The target is the ferrous iron transporter FeoA-like domain-containing protein from the Asgard group.

Target sequence: MKQLLLLIDIDENKIVLVKEISAGYKAQRFLADLGIHEGERIRVTKNDVGPVIVEVKGTRVAIGRGLAIKVKVLLEE

Starting minibinder: MLRLEAEVKGKDVVVEFDPEKNELTFTITDKKGTYRITREVPLFDDDDDDDDDDDANIYREEIIHDGISAKFAMDKDGNAVMAISPESEEDQ

Predicted structure:
């Protein structure tokens, strides 16, 4: 039984698998251009106050919290 | 204040957005000096633009300097994404 989590709720230094992005088309395209799309693994490097910072394929990305609540992920240890 | 920092190709890269000033700043620092650009991000003051789908209007900005790509996007609700990467291929 899979439990989807929101990217905003993921602790630092965790790797997650992106399962769903419930943002609009333009936001999905922008994120996908950065390598953030369904099926991609990203590492959360900071999630404290402010944007969620992740690393994906050599790109360091800060995702504002309003978008981070729209990114559903599966936690990988 | 939104802030993303990275070290790329031996350079310190910082992207910052100040929501009180609506100001976007790109700073790239290396041994030769500091390159800095500041932009004023346009406001979406009209609360009711009636855009026709889930996509809000998105402001986008990209700076390519010394083989570094720094990107910023923000919607009308102030939700933002910032990205810093090496530019491994030139834009068309």

All structures and changes in binding described here were predicted by computation, and none was checked by experiment.

## Mutant 1

The starting design, serving as the current lead, received L4->R and I58->P. Binder L4 had nestled against target I53, R60, V61 and A62, and binder I58 against target K26. The result was a large predicted loss, with no reliable placement on the target. Arginine probably suits that largely nonpolar patch poorly, and proline can disrupt a strand.

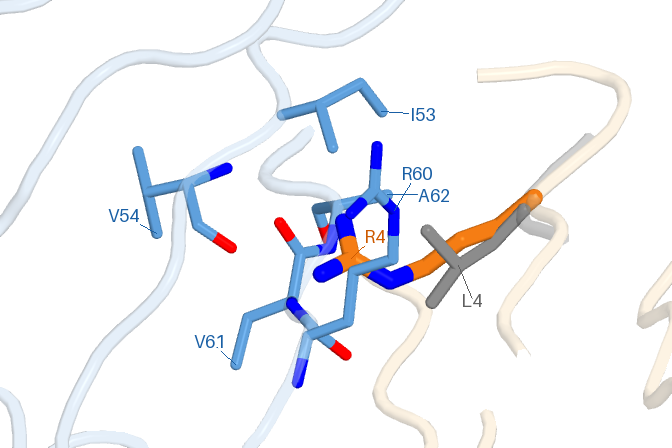
L4->R, overlaid on the earlier pose near target I53, R60, V61 and A62, with the old side chain gray, the new one orange and target residues blue. Throughout, dashed lines are the polar contacts of just the one model drawn; only those that persist from model to model count as bonds in the text.

## Mutant 2

A73->V changed a binder residue touching target F30, and M82->Q one whose backbone hydrogen-bonded to target A62. A predicted loss followed. Both contacts survived, but binder V81 lost touch with target L31, perhaps because valine, which branches close to the backbone, shifted the nearby packing.

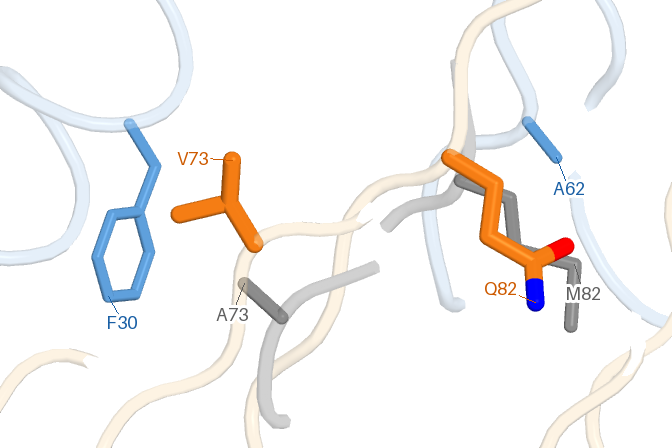
A73->V and M82->Q with target F30 and A62.

## Mutant 3

L4->D, D55->L and R60->L altered binder residues that met the target's I53 patch, K26 and F30, respectively. The predicted loss was large, and the binding mode became uncertain. Burying an aspartate is costly, as may be removing an acid beside a lysine, but the effects could not be separated.

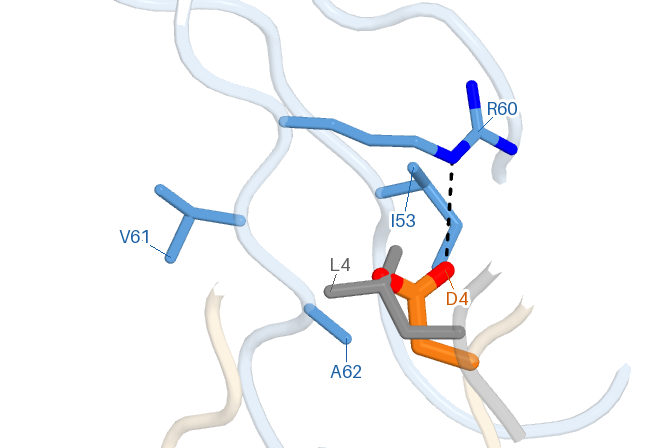
L4->D among target I53, R60, V61 and A62.

## Mutant 4

This mutant combined V15->I, A73->L and P86->S. Binder V15 had no stable target contact, A73 touched target F30, and P86 grazed target G58. It gave a predicted gain and became the current lead, with all three mutations carried forward.

Binder L73 reached target A27 as well as F30, and binder K71 joined it against F30. I15 and S86 made no lasting contact, so leucine's better coverage of the target helix is the likeliest explanation, though it was not tested alone.

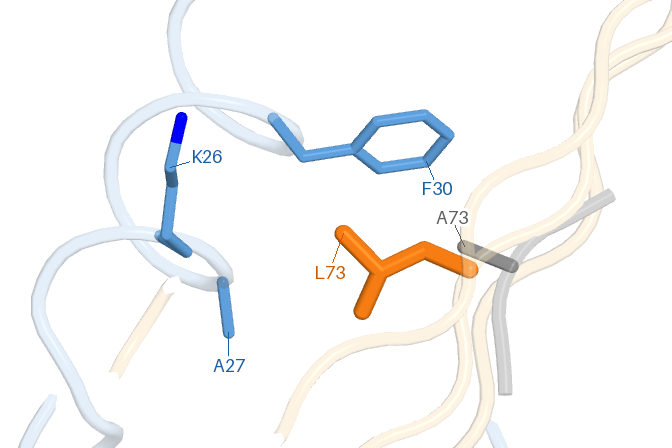
A73->L beside target K26, A27 and F30.

## Mutant 5

Next came R3->L, M82->L and A83->I. Binder R3 had brushed target P51, M82 paired with the backbone of target A62, and A83 rested on target L34. No dependable complex emerged, a large predicted loss. One possibility is that the space next to L34 admits alanine but little more.

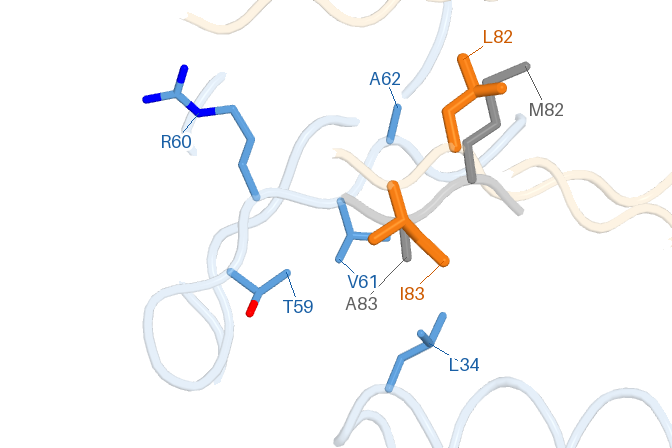
A83->I and M82->L near target L34, T59, R60, V61 and A62.

## Mutant 6

I58->V trimmed a binder side chain lying against target K26, while D75->E lengthened one with no regular target contact. With a predicted gain, the pair was kept in the current lead. Binder V58 still met K26, and E75 now reached target L67. Glutamate's extra methylene may have bridged the gap, although the valine could also have contributed.

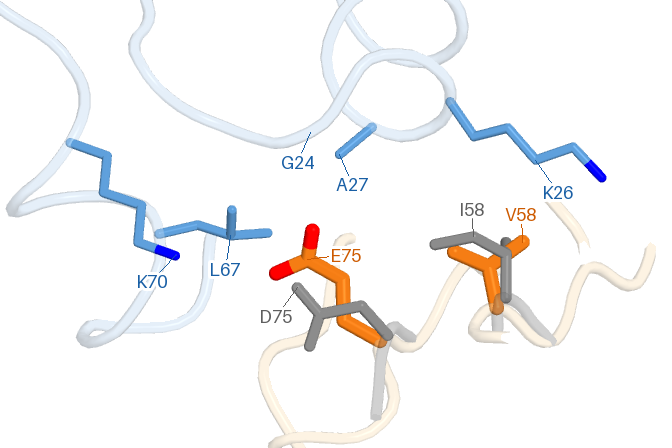
D75->E and I58->V with target K26, A27, L67 and K70.

## Mutant 7

The mutations were D55->M, A83->L and I84->E. In the current lead, binder D55 held target K26 through a salt bridge, a backbone hydrogen bond and packing. Binder A83 touched target L34, and I84 paired with the backbone of target R60. This brought a large predicted loss and no trustworthy pose. Methionine cannot form the salt bridge, and leucine may again have crowded L34.

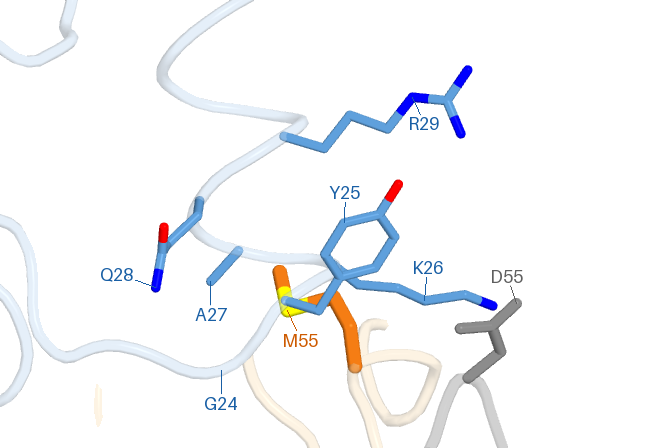
D55->M, overlaid on the earlier pose beside target G24 through R29.

## Mutant 8

L2->W and L73->I replaced binder leucines that touched target P51 and the target's A27 and F30, respectively. The outcome was a predicted loss.

Binder W2 added target G64, but I73 kept only F30. Binder V58, K71 and V81 also lost their contacts with target K26, F30 and L31, in that order. The L31 contact had vanished with valine at 73 too, suggesting that early branching fits badly there, though tryptophan's bulk may share the blame.

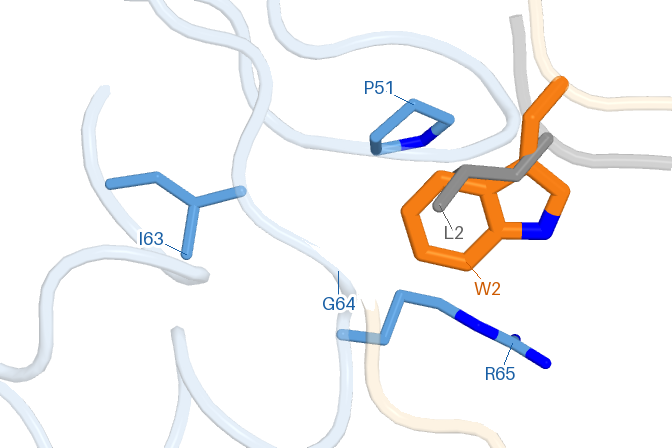
L2->W near target P51, I63, G64 and R65.

## Mutant 9

Of the binder positions changed by A6->S, D51->E and I63->V, only A6 had a consistent partner, target R60. Predicted binding was essentially unchanged, and the current lead stayed. Binder S6 added a hydrogen bond to that arginine, while E51 and V63 still had no partner. Such a bond may merely replace one to water.

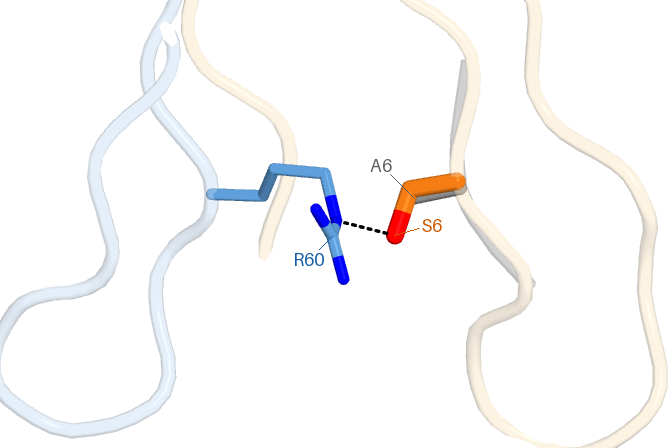
A6->S next to target R60.

## Mutant 10

V58->D and I84->S made two binder residues polar, the first having leaned on target K26 and the second having paired with the backbone of target R60. A large predicted loss resulted. Binder D58 hardly reached K26, although S84 kept the backbone bond and A83 gained target V61. Position 58 seems to need nonpolar contact with the lysine's carbon chain more than an opposite charge, but losing isoleucine at 84 may also have mattered.

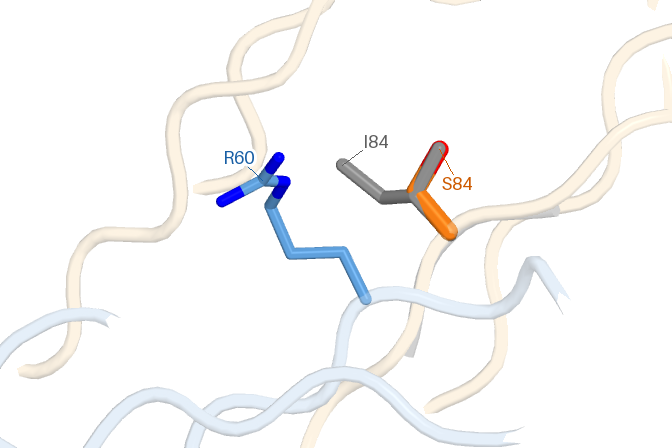
I84->S beside target R60.

## Mutant 11

This mutant carried E5->W, F72->Y and N79->S. Binder E5 had hydrogen-bonded through its backbone to target R60, F72 skimmed target F30, and N79 lay against target G66 and L67. It showed a predicted loss. All those contacts persisted, and binder V81 even gained target L67, so the contacts do not explain the result.

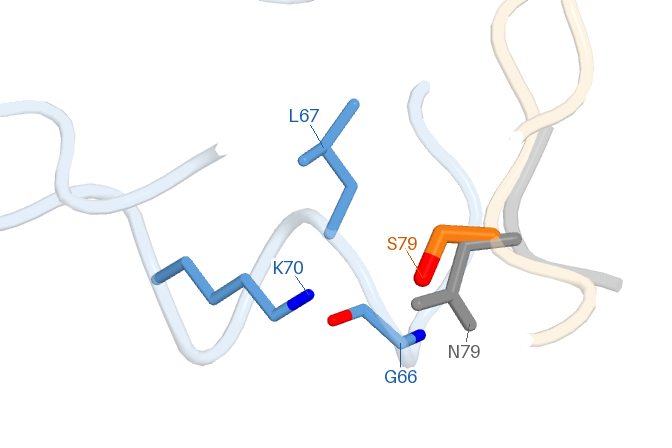
N79->S with target G66, L67 and K70.

## Mutant 12

L4->Y enlarged the binder residue on the target's I53 patch, and F72->K replaced one only marginally touching target F30. The predicted loss was large, leaving the pose unresolved. Tyrosine may be too bulky for that site, and lysine could have disturbed the binder's own fold.

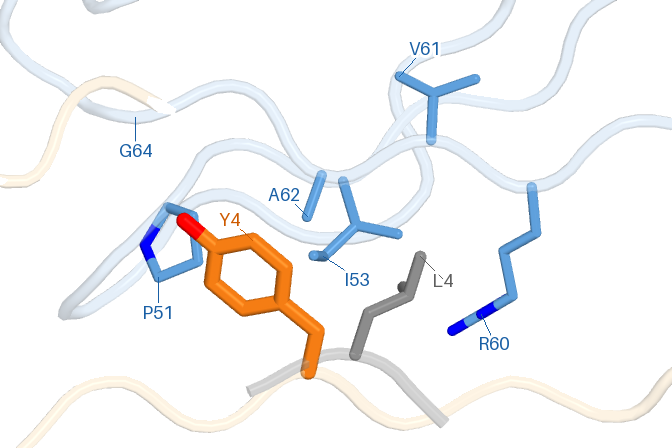
L4->Y, overlaid on the earlier pose near target P51, I53, R60, V61 and A62.

## Mutant 13

L4->W, D55->W and I84->Y put aromatic rings at binder positions that had engaged the target's I53 patch, K26 and R60 backbone, respectively. The mutant could not be placed with confidence, a large predicted loss. Crowding at position 4 and removal of the salt bridge are both plausible causes.

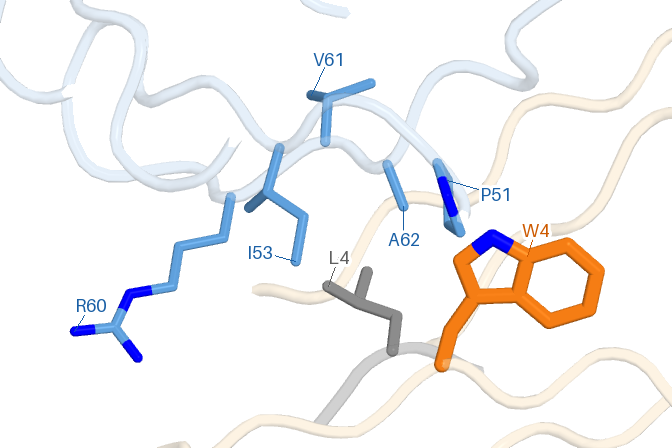
L4->W among target P51, I53, R60, V61 and A62.

## Mutant 14

L4->Y returned, now with F72->Q and E75->F. Binder L4 had covered the target's I53 patch, F72 brushed target F30, and E75 touched target L67. Together they produced a large predicted loss.

Binder Y4 missed target V61, and binder E5 and A6 both let go of target R60, as if the ring had pushed their strand away. Binder F75 added target A27, Q72 still grazed F30, and N79 traded target L67 for G64.

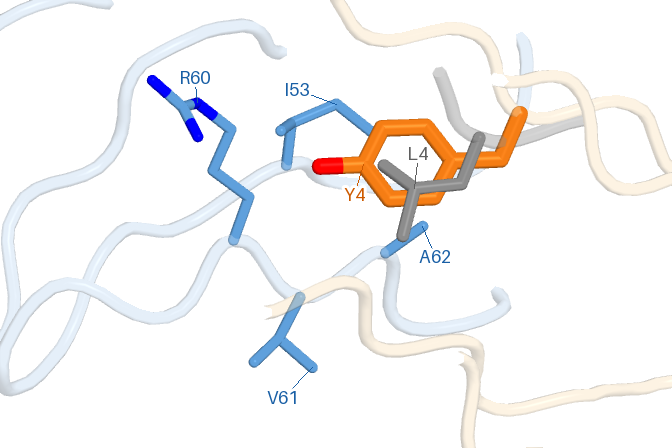
L4->Y against target I53, R60, V61 and A62.

## Mutant 15

Here D55->G accompanied E75->Y and A80->I. Binder D55 had gripped target K26, E75 met target L67, and A80 paired with the backbone of target G64. A large predicted loss ensued.

Binder G55 made no stable contact, and E5 lost its bond to target R60. Binder Y75 left L67 for target A27, hydrogen-bonding to its backbone, while N79 bonded to the L67 backbone and I80 kept its pairing. The new bonds apparently could not offset the lost contacts, notably those with K26.

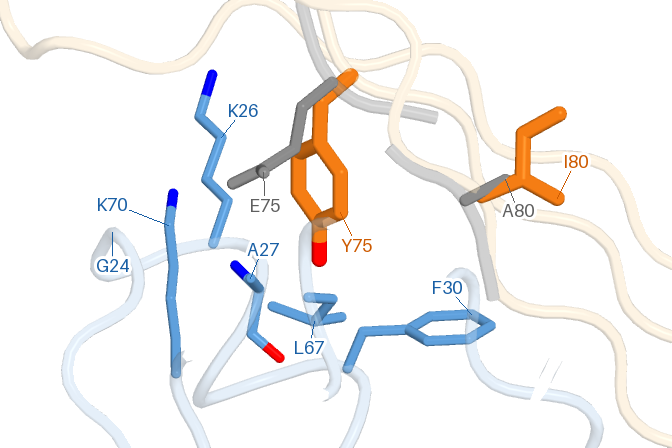
E75->Y and A80->I near target K26, A27, F30 and L67.

## Mutant 16

L2->M, I37->V and E87->A were introduced together. Binder L2 touched target P51, whereas I37 and E87 had no lasting target contact. A predicted gain made this the current lead. Binder M2 kept P51 and added target A62, while V37 and A87 remained without partners. Flexible methionine may follow this surface better than leucine or rigid tryptophan, though its share of the gain is unknown.

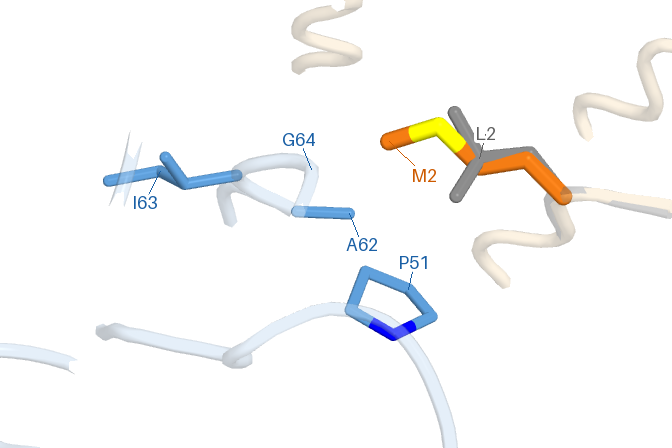
L2->M with target P51, A62, I63 and G64.

## What the target wants

The best design was mutant 16, a large predicted gain over the start. It carried L2->M, V15->I, I37->V, I58->V, A73->L, D75->E, P86->S and E87->A.

Final sequence: MMRLEAEVKGKDVVIEFDPEKNELTFTITDKKGTYRVTREVPLFDDDDDDDDDDDANVYREEIIHDGISAKFLMEKDGNAVMAISSASEEDQ

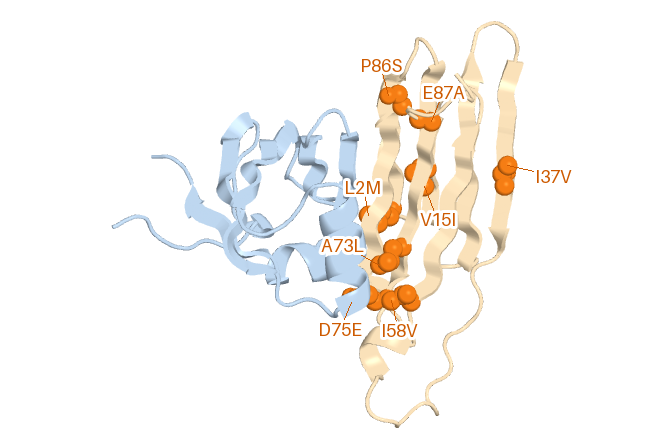
The final complex, with the target pale blue, the binder pale orange and the mutated side chains as orange spheres.

The predictions favor a binder strand that pairs with the target's, joining the backbones of binder A80, M82 and I84 to target G64, A62 and R60. Alongside it, they favor leucine at binder position 4 for the I53 patch and methionine at 2 for target P51 and A62.

Against the target helices, they favor leucine at binder position 73 for A27 and F30, supported by binder R60, K71 and V81, and a small alanine at 83 for L34. Target K26 appears best served by aspartate at binder position 55 and a compact nonpolar residue at 58. Glutamate at 75 came with a predicted gain, although its contact with target L67 did not persist in the final model.

Since mutations always came in groups, the warnings are inferences. The predictions argue against charged or aromatic residues at binder position 4, replacing D55, proline or aspartate at 58, valine or isoleucine at 73, aromatics at 75, and larger side chains at 83. New contacts did not reliably bring a predicted gain, least of all when existing ones were lost.